# Sequence Changes in a Computed Minibinder for an Enterobacteriaceae DUF6884 Domain-Containing Protein

The target was a DUF6884 domain-containing protein from Enterobacteriaceae, and the binder was an 88-residue minibinder built from helices.

Target sequence: MSTGNVHLIVTCTRRKTVSAGETVFPDERDVEKAYGVWMERLAQARRRSPPMTAGELYTGQHWSRAAAAAARNGAEMWVISAGLGLLHVSDPVVPYEATFSSMPFSHSRLWESLTARPPAERRSVSLRMLMQARPDERFVVAASPVYLRAVEPDLLAGRYSLCAPEQLTVITSKGYQGPLKDSVIYTNAGMMKGLNTNMTGLNVSCAVQLTGNEEESSTTTHELYA

Starting design: MMNIDELMAFKELLLAIAAALPKLDKKTREKAREIFLKLLDEFNKEAAKLPEKGASEEEKKKIREARKKLYRFYEKQQEKIMKIDAKE

Predicted structure:
Amino acid sequence: MSTGNVHLIVTCTRRKTVSAGETVFPDERDVEKAYGVWMERLAQARRRSPPMTAGELYTGQHWSRAAAAAARNGAEMWVISAGLGLLHVSDPVVPYEATFSSMPFSHSRLWESLTARPPAERRSVSLRMLMQARPDERFVVAASPVYLRAVEPDLLAGRYSLCAPEQLTVITSKGYQGPLKDSVIYTNAGMMKGLNTNMTGLNVSCAVQLTGNEEESSTTTHELYA
Amino acid sequence: MMNIDELMAFKELLLAIAAALPKLDKKTREKAREIFLKLLDEFNKEAAKLPEKGASEEEKKKIREARKKLYRFYEKQQEKIMKIDAKE
């Protein structure tokens, strides 16, 4: 059985409070060259802008619902960012544009670079580090299959470090069938009405429900699949 | 192949490096952080080998507590660095 805090881990949103301007992930086919260019663009952006937190950068209805739920429940909130790595909501960021879907190389190779050579100071640089620091706590990840595949090796290593593998729950759609599937609760379109959400917010809304349920409830799991 | 005592010594080295990070200028700190993360990866690889060689439950607990302490301390150092950088 887990003790301690619950961690809500979501992916970066499209909607940001500040425009990326020129801080857009480069159109390079080689991951190492792309990362080098990206690090320079991020450094230039940091010199031009006062620091802001990840929590101040991301916005939108589903983000706001997740952030409010995390605050109410005393859950920590983290972001998987294709451009910035693993972020705690208090980590310093710059406005940016990057998404795994637009990148031609292995997404897990980029994630390795983001965790090994993070672009800035991070509370925790990797999912493995986060979970190794908290082997007795709970983790709920809401991510599309694309993002989940990108962080899969990191997340598997983190799960291995937990006192019990049931401390990790991953909320994703059935497009994901990789080695994390034993930790997955799959979402589907039938859940939208019950969770009062649309397809875009489905994984996050499900994750929010699970972070707020400190009392064990098989009813919650049943309702999600009803 | 590191035994439990060697892993604990390695942990102490990593703690010392992490403690130094807030004291370094930004440029030097970036290099030191990269080195720290590489060494941390090596620590994790060596620690993973110990359970595979039949580590006792007591040894497994000691490794888990060492990782928890090390990573929590690193987080504390990151918080300190972020406060220093915010004042500038």

In the starting model, helices 2 and 3 of the binder made the contacts, while helix 1 had none. The target site combined short helices and loops, running from T115 to D136, with D91, P92 and Y160 nearby. It was rich in charge (E121, R122, R123, R128, R134, D136) but also offered less polar patches at P118, V125, M129, A133 and P135.

From helix 2 of the binder, R29 and R33 formed salt bridges with the target's E121, L37 packed against P118 and V125, D41 paired with R128, and N44 hydrogen-bonded to Q132. From helix 3, Y71 and Y74 lay against M129, E75 and E79 paired with R134 and R123, and M82 covered P92, E121 and R122 near the end of the helix.

All structures and binding effects described here are computed, not measured, and may be mistaken. Each mutant was compared with the best design so far, called the template.

## 1. K68W/R72N

The first mutant carried two changes in helix 3 of the binder, K68W and R72N. Binding of the binder after K68W/R72N was predicted to be much worse than that of the template, which was retained. In the template, K68 packed on the target's P135, while the side chain of R72 hydrogen-bonded to the backbone of A133 and formed a salt bridge with E137, despite the like charge of R134 nearby. The mutant could not be placed with confidence, so its new contacts are unknown. A plausible reason is that neutral N72 could not replace the salt bridge, but the two changes were not separated.

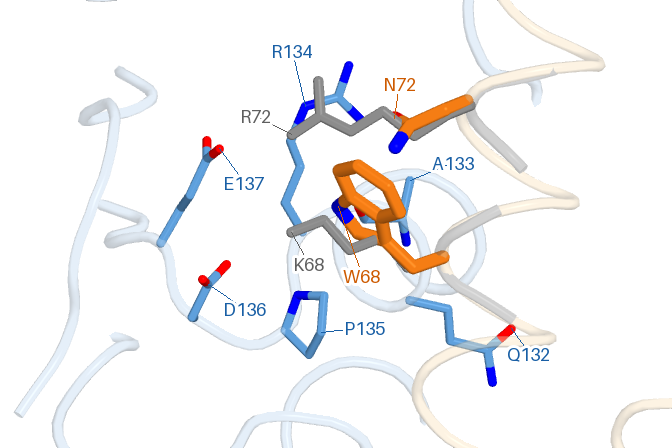
Close-up of K68W/R72N laid onto the earlier design's pose, with old side chains in gray, new ones in orange, and target residues Q132 to E137 in blue. Only one of the repeated predictions is pictured each time, with dashes for its possible hydrogen bonds; only those that persist from model to model count as bonds in the text.

## 2. R33M/Q78N

This mutant combined R33M in helix 2 with Q78N in helix 3. R33M/Q78N vs. the template: predicted to be weaker, so the template stayed in place. R33 had paired with the target's E121 and hydrogen-bonded to the backbone of P118; M33 held no lasting contact. Q78 had hydrogen-bonded to both E121 and the backbone of R122, and the shorter N78 kept only the latter. Both changes therefore removed polar contacts to E121, which probably contributed to the loss, though their shares cannot be told apart.

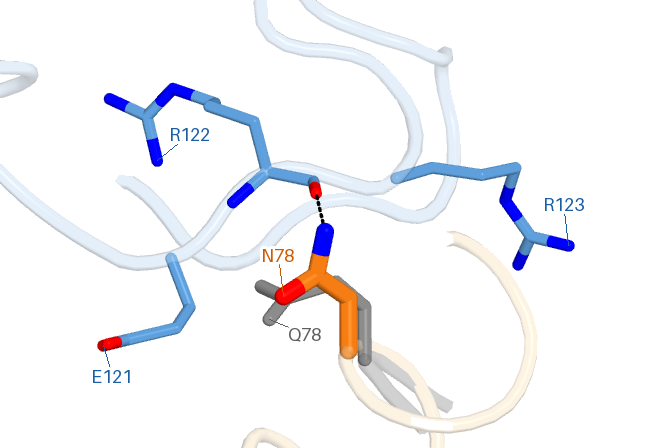
Close-up of Q78N beside target residues E121, R122 and R123.

## 3. L37A

The single change L37A lay in helix 2. L37A, compared with the template, was predicted to reduce affinity for the target, and it was not carried forward. L37 had packed on P118 and V125 of the target, whereas A37 reached neither. Nearby, R33 lost its contacts with P118 and E34 its packing on R117, although K68 gained a salt bridge with D136. The likely reason is size: alanine is too small to fill the nonpolar space that leucine had occupied.

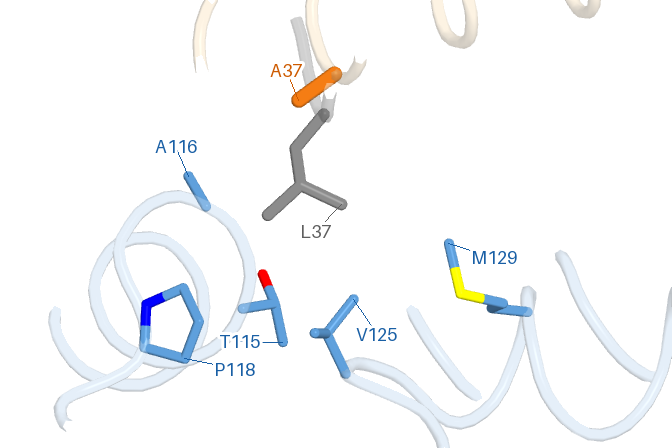
Close-up of L37A with target residues T115, A116, P118, V125 and M129.

## 4. P51V

P51V fell near the end of helix 2, away from the interface. Binding of the binder after P51V was predicted to be much better than that of the template, and this mutant became the new template. Neither P51 nor V51 touched the target. Elsewhere, R33 moved its packing from P118 to A120 and M82 added packing on R123, while E34 lost R117 and D41 lost its salt bridge with R128. These mixed shifts do not account for the gain. Proline lacks the backbone hydrogen that helices use for hydrogen bonding, so valine may have suited the binder's own fold better.

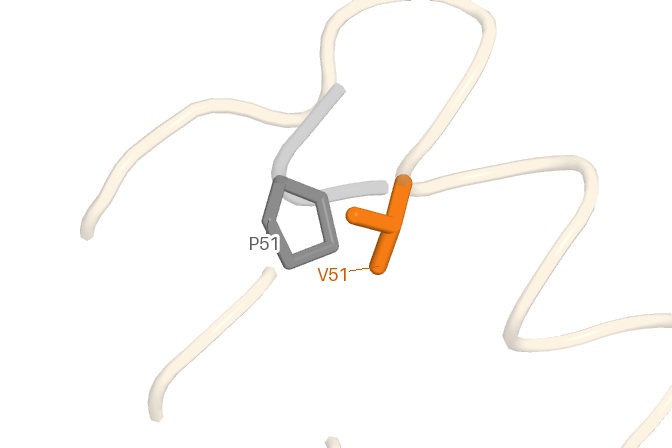
Close-up of P51V, where no target residue is near enough to be drawn.

## 5. R33E/Y74F

Here R33E in helix 2 was paired with Y74F in helix 3. R33E/Y74F vs. the template: much weaker, by prediction, and the template was unchanged. R33 had formed a salt bridge with the target's E121 and packed on A120; E33 instead placed a negative charge near E121. F74 still packed on M129 and added V125, so the aromatic contact survived. Q78 also lost its hydrogen bond to E121. Charge repulsion at position 33 is the most visible fault, but the mutant does not show what Y74F did alone.

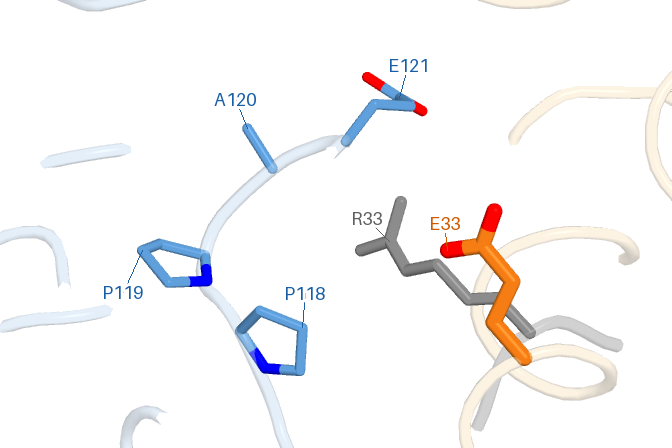
Close-up of R33E with target residues P118, P119, A120 and E121.

## 6. R72E/I81V

Two helix 3 changes, R72E and I81V, were made together. R72E/I81V, compared with the template, was predicted to reduce affinity for the target by a large margin, and the template was kept. R72 had packed on A133 and R134 of the target, with its charge close to that of R134. E72 kept only A133, and no salt bridge with R134 appeared despite the opposite charge. V81 still packed on E121. Packing by R33 on A120, and by Q78 and E79 on R123, was lost, while E75 gained contacts with S124. The contacts do not fully explain so large a drop, nor do they divide it between the changes.

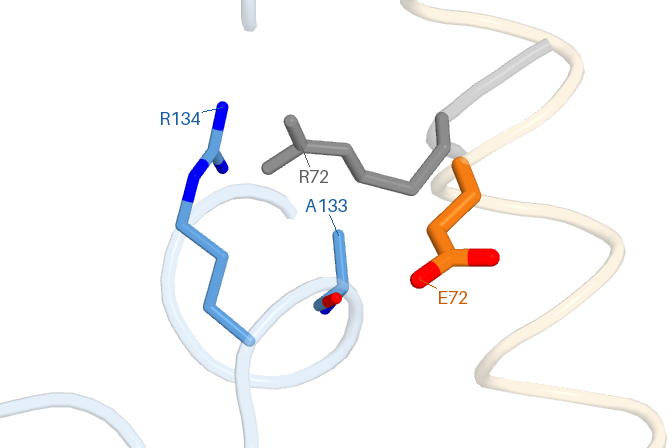
Close-up of R72E with target residues A133 and R134.

## 7. R67M

R67M replaced a charged side chain in helix 3 with a nonpolar one. Binding of the binder after R67M was predicted to be better than that of the template, and the mutant took over as template. Both R67 and M67 packed on the target's Q132. In the new model, N44 also hydrogen-bonded to Q132 and R64 packed on P135 and C163, while R33 lost its packing on A120. R67 had no acidic partner on the target, so methionine may have kept the packing without the cost of burying an unpaired charge.

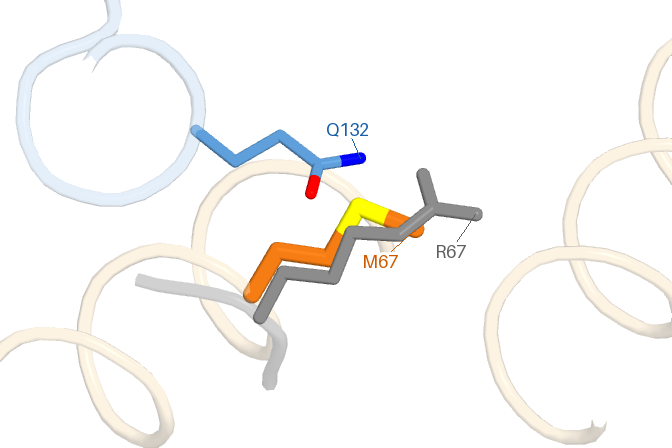
Close-up of R67M beside target residue Q132.

## 8. A20E

A20E introduced a negative charge into helix 1. A20E vs. the template: predicted to be equivalent, and the template was not replaced. Neither A20 nor E20 touched the target, and no contact changed elsewhere. Distance from the interface is the simplest explanation.

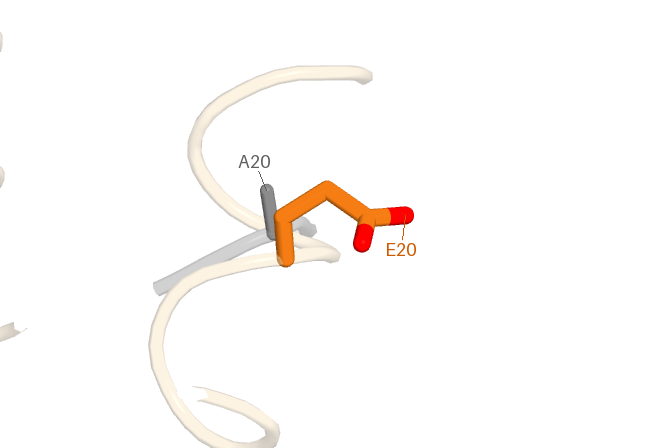
Close-up of A20E, with no target residue near enough to be drawn.

## 9. D41K/N44D

D41K and N44D sat one turn apart in helix 2. D41K/N44D, compared with the template, was predicted to reduce affinity for the target, so neither change was kept. D41 had formed a salt bridge with the target's R128 and N44 a hydrogen bond to Q132. In the mutant, D44 took over the pairing with R128, but K41 made no steady contact and the bond to Q132 disappeared. Moving the acid from 41 to 44 thus preserved one interaction at the expense of another, which may explain the result for the pair.

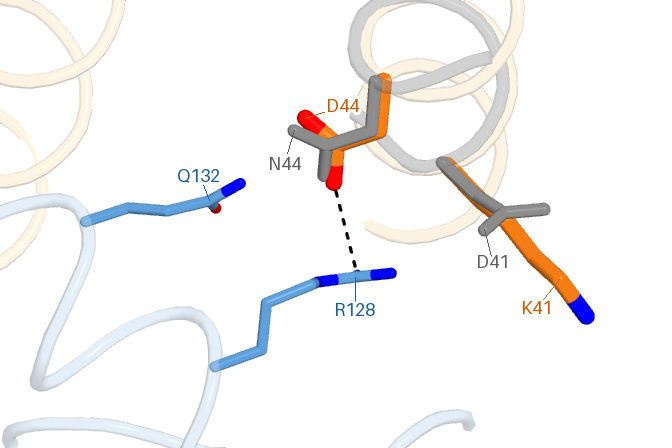
Close-up of D41K/N44D with target residues R128 and Q132.

## 10. E34R

E34R reversed the charge of a helix 2 side chain at the edge of the interface. Binding of the binder after E34R was predicted to be on par with that of the template, which stayed as it was. E34 had only grazed the target's R117. R34 packed on it more fully, but brought two positive charges close together. The added packing and the repulsion may have roughly cancelled.

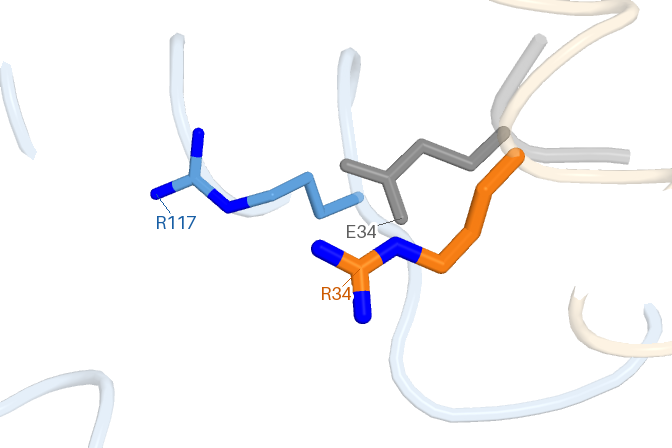
Close-up of E34R beside target residue R117.

## 11. E88Q

E88Q removed a negative charge from the last residue of the binder, in a terminal loop. E88Q vs. the template: equivalent in the prediction, and the template was retained. Neither side chain met the target and no other contact shifted, so the charge at this end probably mattered little.

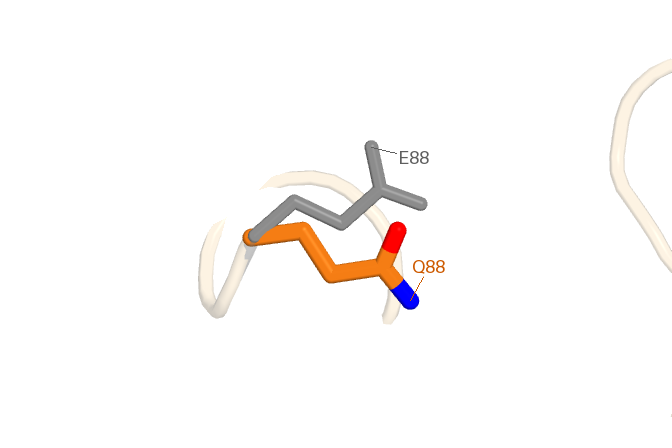
Close-up of E88Q, with no target residue near enough to be drawn.

## 12. E79L/I81V

E79L and I81V were combined near the end of helix 3. E79L/I81V, compared with the template, was predicted to preserve affinity for the target, and the template did not change. E79 had packed on the target's R123 and formed a salt bridge with it; L79 made only slight contact. V81 packed on E121, as I81 had. The salt bridge from E79 may therefore contribute little, although an offsetting effect from I81V cannot be excluded.

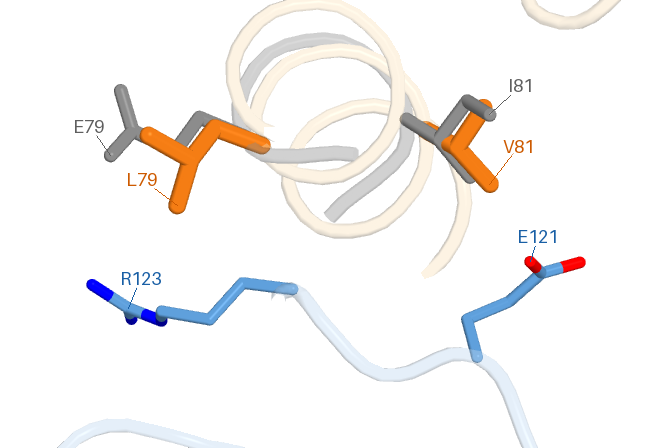
Close-up of E79L/I81V with target residues E121 and R123.

## 13. M82E

M82E placed an acid where helix 3 had a nonpolar side chain. Binding of the binder after M82E was predicted to be much worse than that of the template, which was kept. M82 had packed on P92, E121, R122 and R123 of the target. E82 gained a salt bridge with R123 but kept packing only on P92, and its charge lay close to that of D91. The new salt bridge probably could not repay the lost packing and the repulsion.

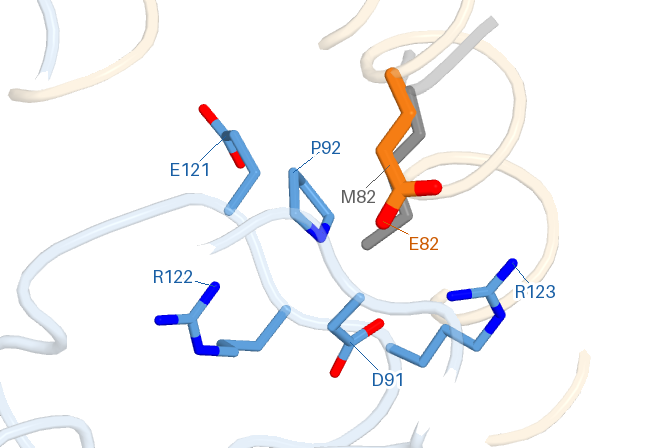
Close-up of M82E with target residues D91, P92, E121, R122 and R123.

## 14. M82V

M82V changed the same helix 3 position to a smaller nonpolar residue. M82V vs. the template: weaker, as predicted, and the template remained. V82 still packed on the target's P92 but no longer on E121, R122 or R123. Valine is nonpolar like methionine but shorter, so reach is the likely shortcoming.

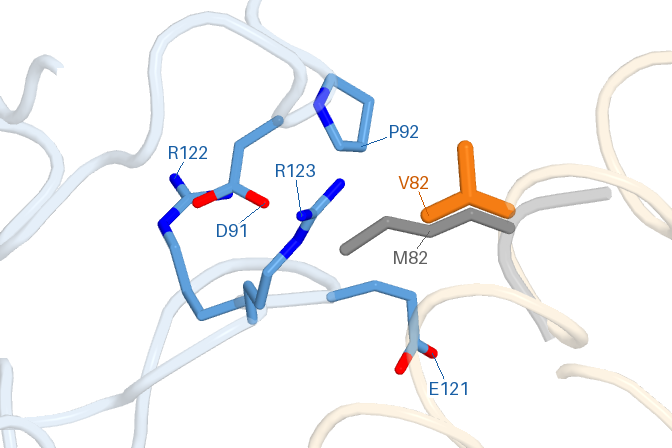
Close-up of M82V with target residues D91, P92, E121, R122 and R123.

## 15. E75D

E75D shortened an acidic side chain in the middle of helix 3. E75D, compared with the template, was predicted to reduce affinity for the target greatly, and it was set aside. E75 had packed on the target's R123 and paired with R134. D75 formed salt bridges with both arginines, packed on A133, and gained a hydrogen bond from its backbone to R123. Yet N44 lost its bond to Q132, and R64 its packing on P135 and C163. The shorter acid may have drawn the helix into a less favorable position, but the contacts alone do not settle the matter.

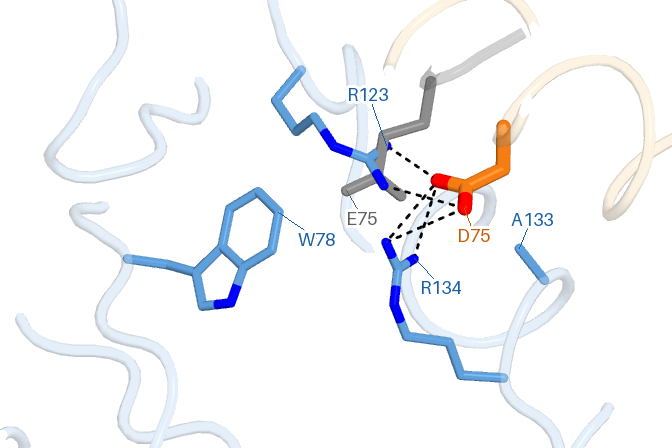
Close-up of E75D with target residues W78, R123, A133 and R134.

## 16. I81M

I81M exchanged a branched side chain in helix 3 for a longer, flexible one. Binding of the binder after I81M was predicted to be worse than that of the template, which was retained. Both I81 and M81 packed on the target's E121. R72 gained packing on R134, while Q78 lost its packing on R123. These small shifts offer no clear reason, though the longer side chain may have fitted less well.

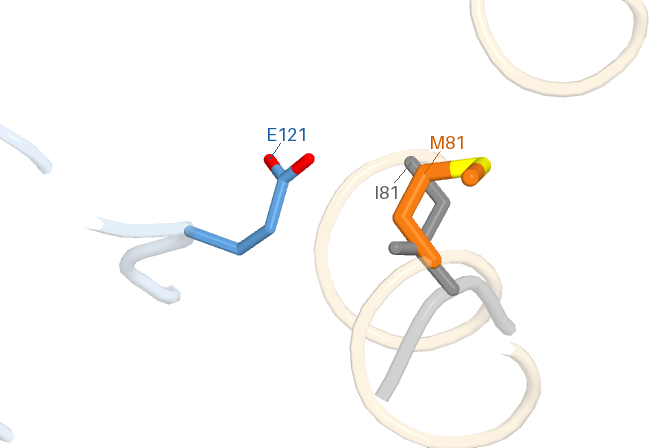
Close-up of I81M beside target residue E121.

## 17. L40T/R64S

L40T in helix 2 was joined with R64S in helix 3. L40T/R64S vs. the template: predicted to be stronger, and the mutant replaced the template. L40 had only brushed the target's M129, and T40 made no steady contact. R64 had packed on P135 and C163, whereas S64 scarcely reached P135. Y71 also lost its hydrogen bond to Q132. Fewer contacts do not explain a gain; one possibility is that R64, which lacked an acidic partner, was costly to hold there. The two effects remain unseparated.

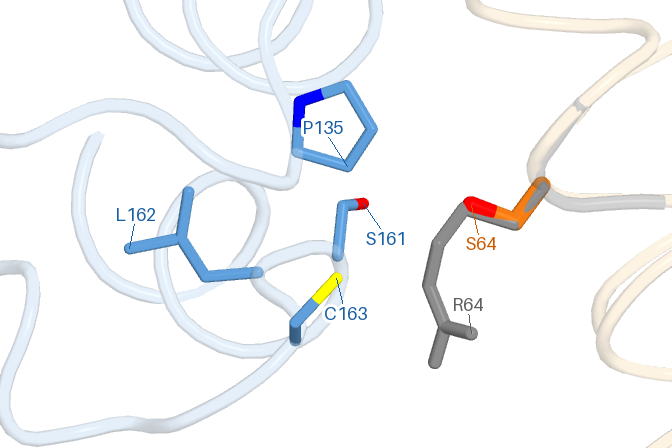
Close-up of R64S with target residues P135, S161, L162 and C163.

## The final design

The L40T/R64S mutant, which also carried P51V and R67M, was the best design overall and was predicted to bind much better than the starting design.

Final design: MMNIDELMAFKELLLAIAAALPKLDKKTREKAREIFLKLTDEFNKEAAKLVEKGASEEEKKKISEAMKKLYRFYEKQQEKIMKIDAKE

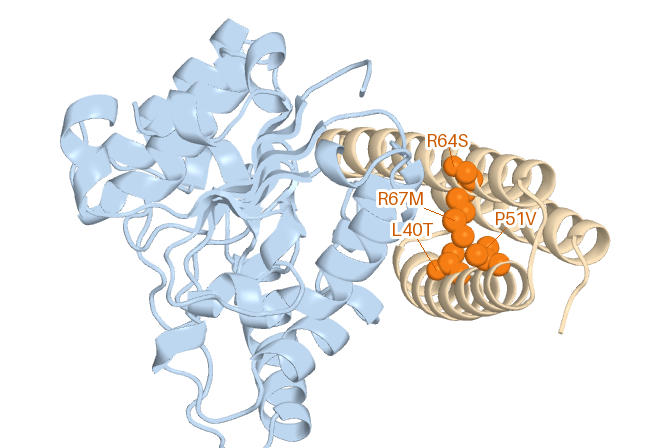
The whole final complex, with the target in pale blue, the binder in pale orange, and the side chains that differ from the start as orange spheres.

## What this target wants from a binder

The predictions favor nonpolar side chains of sufficient length at two positions. Position 37 needs a residue such as leucine to cover the target's P118 and V125, since alanine fell short. Position 82 favors methionine over P92, E121, R122 and R123; valine was too short, and glutamate fared far worse.

Charge should complement the target locally. Near E121, arginine at 33 appears valuable and an acid unwise, although both replacements there came with a second change. Glutamate at 75 is strongly preferred to aspartate, so the right charge at the wrong length is not enough. The arrangement of D41 facing R128 and N44 facing Q132 was better than its tested alternative. R72 also seems worth keeping, as both mutants that altered it were much weaker by prediction, but each carried another change.

Not every contact deserves protection. Methionine was favored over arginine at 67, beside Q132, and the loss of R64's packing was tolerated within a favorable pair. The salt bridge from E79 seemed dispensable when I81V was also present. At 81, isoleucine was preferred to methionine, while valine gave mixed results in pairs. Positions 20 and 88, far from the target, had little effect, yet P51V showed that a residue without any contact can still matter greatly, perhaps through the binder's own fold.